Mutations in a minibinder directed at a bacterial dCMP deaminase family protein

The site on this bacterial dCMP deaminase family protein posed a mixed chemical problem. It consisted largely of loops, in which arginines and acidic residues lay close to aromatic rings, prolines and alanines. A binder had to cover the nonpolar patches while accommodating the charges and backbone groups between them. All structures and all changes in binding described here were computed, and none was checked by experiment.

Target sequence: MSQTRPGWDEYYLGIARAVAARASCLRRQVGAVVVVDNAIIATGYNGTPIGVRNCSDGGCPRCASDAPVGAGYDACICVHAEQNAIVFAARHGNATQGGVLYTTLRPCFGCAKEAIQAGIRRIVFAEPFAYASELEEVYRRLIEEAGVDLRHVPA

The starting design was a helical minibinder of 89 residues: GSSEELLELLLEAVSNIENLFKKYGVDEYGDYEVAEAAQDNADDIIDGKSVDEVRENLKKVFKDNVSEKDLDEYLSKVEKYAKEYLEFR

Folding the sequences together gives this model.
Amino acid sequence: MSQTRPGWDEYYLGIARAVAARASCLRRQVGAVVVVDNAIIATGYNGTPIGVRNCSDGGCPRCASDAPVGAGYDACICVHAEQNAIVFAARHGNATQGGVLYTTLRPCFGCAKEAIQAGIRRIVFAEPFAYASELEEVYRRLIEEAGVDLRHVPA
Amino acid sequence: GSSEELLELLLEAVSNIENLFKKYGVDEYGDYEVAEAAQDNADDIIDGKSVDEVRENLKKVFKDNVSEKDLDEYLSKVEKYAKEYLEFR
Repeated sequence: MSQTRPGWDEYYLGIARAVAARASCLRRQVGAVVVVDNAIIATGYNGTPIGVRNCSDGGCPRCASDAPVGAGYDACICVHAEQNAIVFAARHGNATQGGVLYTTLRPCFGCAKEAIQAGIRRIVFAEPFAYASELEEVYRRLIEEAGVDLRHVPA
Repeated sequence: GSSEELLELLLEAVSNIENLFKKYGVDEYGDYEVAEAAQDNADDIIDGKSVDEVRENLKKVFKDNVSEKDLDEYLSKVEKYAKEYLEFR
């Protein structure tokens, strides 16, 4: 019996999931991969900036807070996986124009804007995420007007 | 169970909790954090926490200033999403 090979989206999402395993955030682990011309040019997982203590070591006030639920949300210093992937591509001198962003969670509004400006043509995500109705409409309009192909590929 | 149905159920839960934050004057949550709160509640149920446990955590968010009816309506939407997610995976 032959083994079935994953398609490209499933393959790169599998790699993004492996990247997510390095995330030190106690709340949520996200992994992202940027692919250009069938080559992985950068990866990123969510975590505190380089040189800052990890979330597991109390580096992020939000993640380390013993405060009641709802406190400390604005104090998060973690960098999103998608941001890290794009920024690390830039840091290493790798162009992202025309690339595909594979991520384990649908990008937030800010990461979507950054991906657009990085020249990403397609975003493939595994886990859903949605804003409340009015902002979700703005998010979807942004993606549509930017001409970015947003794909949900469930695990 | 389509991807569109799953996302729509999530949107219903997120929109409901946003309305509760507005109704009860909880304004320290930005737009991402509102969505994250709903996702966290859903993930807790997906991971096996009881609805009562999630309800008690939500009461803390509202500083005990939220009706049981409103929490029940919200948690009904969260449970619906969580059930669909588990069937879809």

Each candidate was made from the best design so far and compared with it. Mutations always refer to the binder.

Candidate 1. S15N changed a serine in helix 1 that hydrogen-bonded to the backbone of target S133. Computed binding went up. N15 kept the backbone bond, added a hydrogen bond to the S133 side chain and packed against that residue. The longer amide, which can both donate and accept, probably engaged this polar spot more fully. S15N was carried forward.

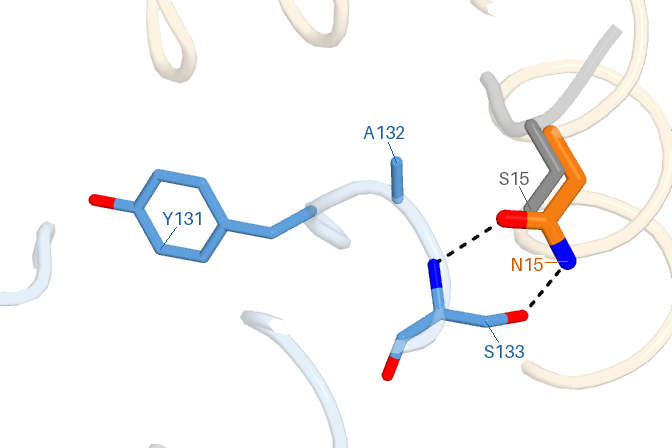
S15N near target Y131, A132 and S133, with the old side chain in gray, the new one in orange and target residues in blue. Here and below, any dashes link polar atoms that lie close in one sampled model; a bond that most other predictions lack is treated as absent in the text.

Candidate 2. S3R was combined with Y32I. Binder S3, in helix 1, had hydrogen-bonded to and rested against target H152, while Y32, in helix 2, lay against target H80, C108, F129 and Y131. The pair was predicted to be strongly deleterious. No reliable binding geometry emerged, so new contacts could not be assigned. Isoleucine may have been unable to replace the broad ring, or arginine may have been too long for the space beside H152. Neither mutation was kept.

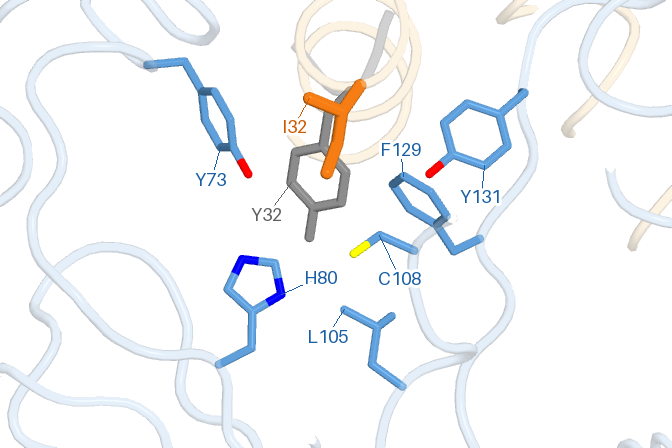
Y32I with target Y73, H80, L105, C108, F129 and Y131.

Candidate 3. L10A was paired with A37W. Binder L10, in helix 1, had covered target P128, F129 and A130, whereas A37, in helix 2, only grazed target V69. The modelled interaction got much weaker. A10 retained just a faint contact with A130. W37 lay against target P68 and V69 and hydrogen-bonded to the V69 backbone, but binder Y29 lost its own bond to that backbone. Binder S3 also lost its bond to target H152, and binder D43 came near the like charge of target E127. Lost leucine packing and displacement by the bulky indole were both plausible causes, and the pair was discarded.

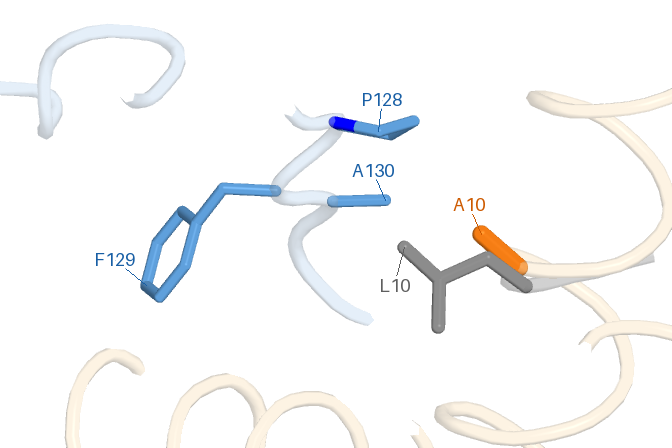
L10A with target P128, F129 and A130.

Candidate 4. E33I replaced a helix 2 glutamate that packed against target Y73 and sat near the like charge of target D74. Computed binding went down, and the mutation was dropped. I33 still touched Y73. Elsewhere, binder N15 gained contact with target A132, while binder Y29 lost its hydrogen bond to the backbone of target V69. Removing the apparent repulsion was thus not enough, perhaps because the glutamate helped position the neighboring binder loop.

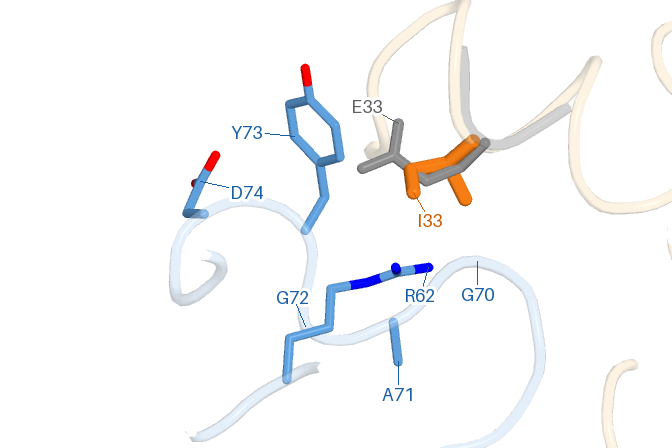
E33I with target R62, G70, A71, G72, Y73 and D74.

Candidate 5. Y32W enlarged the binder ring that lay against target H80, C108, F129 and Y131. It was predicted to destabilize the complex. W32 kept C108, F129 and Y131 but no longer reached H80. Binder D40 lost its salt bridge with target R27, and binder E33 moved away from target D74. The larger indole may have altered the seating of helix 2, and tyrosine was retained.

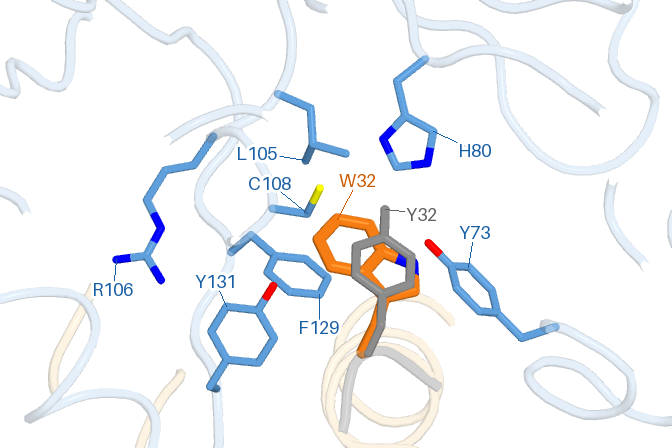
Y32W with target Y73, H80, L105, R106, C108, F129 and Y131.

Candidate 6. E33K reversed the charge of the binder glutamate beside target Y73 and D74. Computed binding fell sharply. K33 still packed against Y73 but formed no salt bridge with D74. These contacts did not explain the size of the loss. Since both isoleucine and lysine fared worse than glutamate, a negative charge may have suited the wider surroundings, which included target R62. E33 stayed in place.

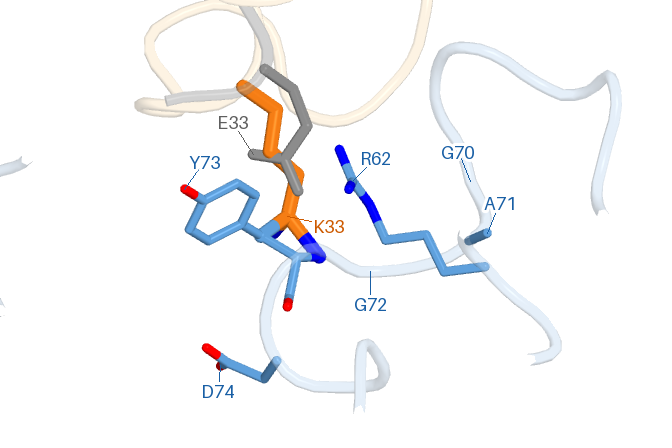
E33K with target R62, G70, A71, G72, Y73 and D74.

Candidate 7. Y81L altered a helix 4 tyrosine that only brushed target P128. The modelled interaction got weaker. L81 made no persistent target contact, and binder Y85 gave up its hydrogen bond and packing with target E127 to lie against P128. In helix 2, E36 gained a salt bridge with target R28, while D40 lost one with target R27. Y81 may therefore have mattered mainly by holding its neighbors in position, and it was retained.

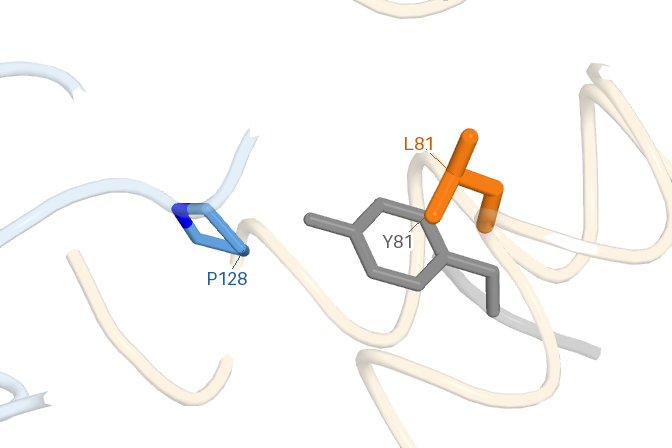
Y81L with target P128.

Candidate 8. L10V and Y85W were introduced together. Binder L10 had spanned target P128, F129 and A130, and Y85, in helix 4, had both packed against and hydrogen-bonded to target E127. The combination was predicted to be deleterious. V10 reached only P128. W85 spread over target A126, E127, P128 and P154 but made no hydrogen bond. Binder S3, L6 and L7 gained contacts with target P154, H152 and F125, respectively. This wider contact apparently did not make up for the shorter side chain at position 10, the lost bond, or both. The pair was not kept.

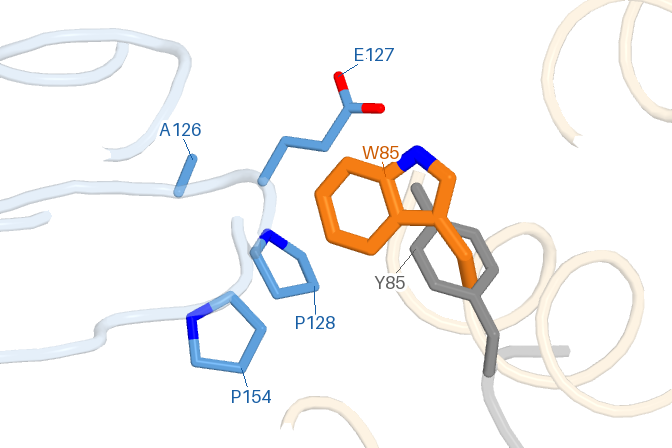
Y85W with target A126, E127, P128 and P154.

Candidate 9. Y32W was combined with E36W, a turn further along helix 2. Binder Y32 had contacted target H80, C108, F129 and Y131, and E36 had formed a salt bridge with target R62. Computed binding went down. This time W32 kept all of the tyrosine's partners and added target Y73, while W36 lay against target R28, L105 and F129. Losing the salt bridge may have been costly, but Y32W had also been unfavorable alone, so no separate effect could be assigned to E36W. Both were dropped.

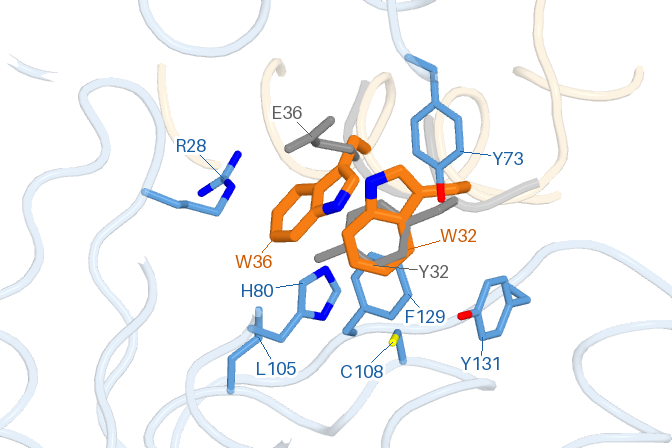
Y32W and E36W with target R28, Y73, H80, L105, C108, F129 and Y131.

Candidate 10. E18K reversed the charge of a helix 1 residue that rested on target A132. The mutation was predicted to stabilize the complex and was carried forward. K18 touched the same alanine, and binder D40 lost its salt bridge with target R27, so direct contacts did not account for the gain. A longer-range effect was possible, because the target helix just beyond A132 carried several glutamates, including E136.

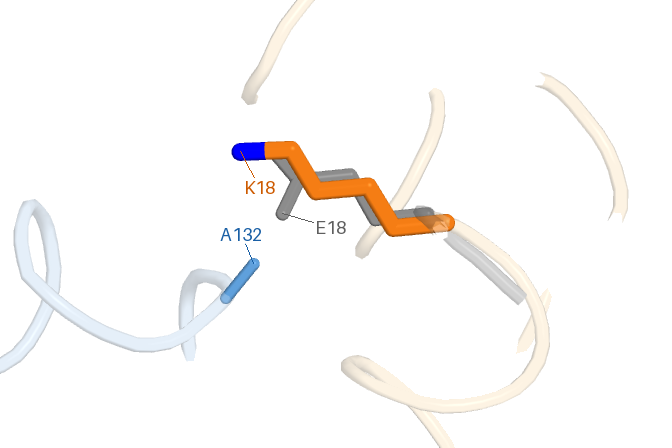
E18K with target A132.

Candidate 11. N15F put an aromatic ring in place of the binder asparagine that hydrogen-bonded to the backbone and side chain of target S133. The modelled interaction became far weaker, and the binder could not be placed with confidence. Phenylalanine could form neither bond and was probably too bulky for a spot that had accepted serine and asparagine. N15 was retained.

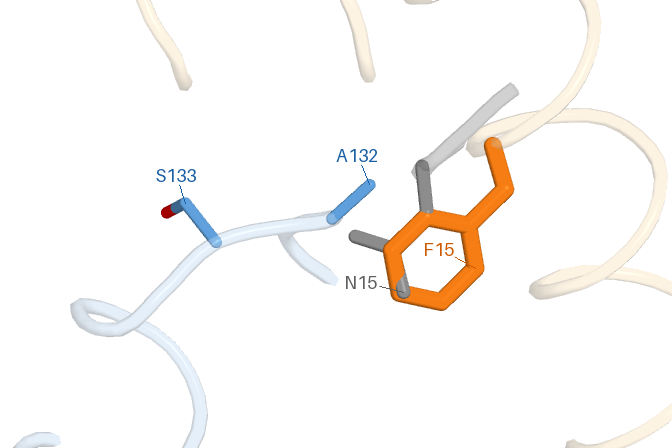
N15F with target A132 and S133.

Candidate 12. V14A and Y32A shortened a side chain in each of helices 1 and 2. Binder V14 had packed against target Y131 and A132, and Y32, in the best design so far, against target Y73, H80, C108, F129 and Y131. Computed binding dropped steeply, and the model gave no dependable arrangement of the two chains. The mutations probably removed too much nonpolar surface around Y131, although their separate contributions were unknown. Both were discarded.

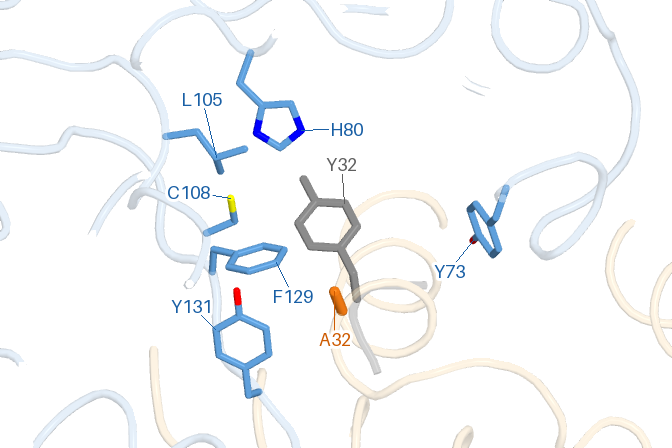
Y32A with target Y73, H80, L105, C108, F129 and Y131.

Candidate 13. L11I was paired with F88L. Binder L11, in helix 1, had touched target A132 and E136, and F88, in helix 4, had touched target H152 and P154. Together they were predicted to be beneficial, and both were carried forward. I11 lay against S133 and E136, while L88 kept only P154. Packing was also lost between binder N15 and target S133, binder K18 and target A132, and binder Y32 and target Y131. The contacts offered no clear reason for the gain, and neither mutation could be credited alone.

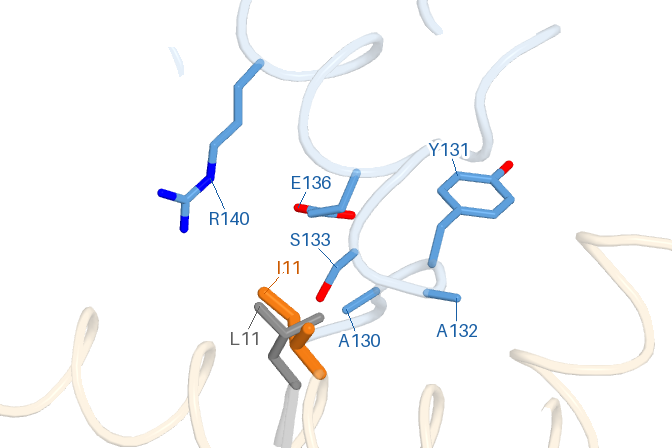
L11I with target A130, Y131, A132, S133, E136 and R140.

Candidate 14. D40P replaced a helix 2 aspartate that, in the best design so far, formed salt bridges with target R27 and R28 and touched target V69. It was predicted to destabilize the complex severely. P40 made no lasting contact with the target, and binder Y32 lost target H80 while regaining Y131. Proline removed the charge and, lacking a backbone NH, probably also disturbed the helix. D40 was retained.

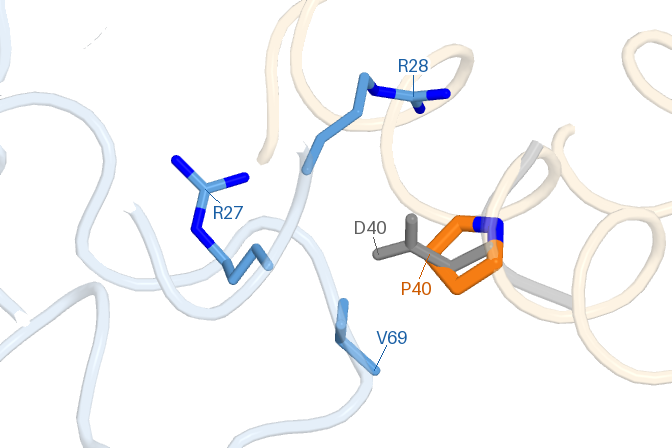
D40P with target R27, R28 and V69.

Candidate 15. A37L was combined with N57D. Binder A37 had lightly touched target V69 and G70, and N57, in helix 3, had no consistent target contact. The pair was predicted to be roughly neutral. Neither new side chain engaged the target steadily, which probably explained the lack of effect, although binder Y32 regained contact with target Y131. The best design so far remained unchanged.

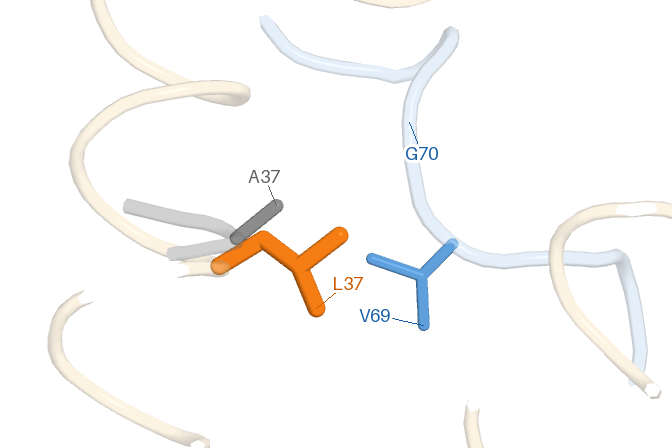
A37L with target V69 and G70.

The best design overall was candidate 13, which carried L11I, S15N, E18K and F88L. Its interface was modelled with confidence, and its predicted binding was far better than that of the starting design.

Final sequence: GSSEELLELLIEAVNNIKNLFKKYGVDEYGDYEVAEAAQDNADDIIDGKSVDEVRENLKKVFKDNVSEKDLDEYLSKVEKYAKEYLELR

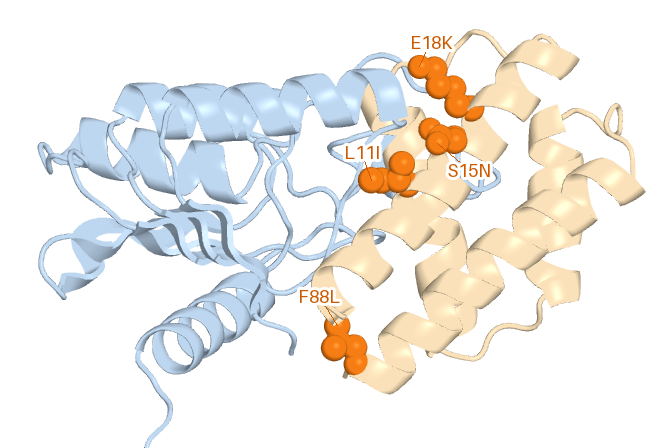
The final complex, with the target in pale blue, the binder in pale orange and side chains that differ from the start as orange spheres.

The predictions favored a binder that covered the target's P128 to A132 stretch with well-fitted nonpolar side chains, notably leucine at binder position 10 and valine at 14, and placed tyrosine at 32 against target H80, C108 and F129. Around these, they favored asparagine at 15 for target S133, and designs that kept S3 bonded to target H152, Y85 bonded to target E127, and the acidic E36 and D40 facing target R62, R27 and R28. Support for positions 3, 10, 14, 36 and 85 came only from paired mutations. Glutamate at 33, lysine at 18, tyrosine at 81, and isoleucine at 11 together with leucine at 88 were also preferred, for less evident reasons. The predictions argued against shrinking the central nonpolar residues, exchanging polar contacts for large rings, and placing proline in helix 2. Added contact did not itself raise computed binding, which went down in every candidate that introduced tryptophan.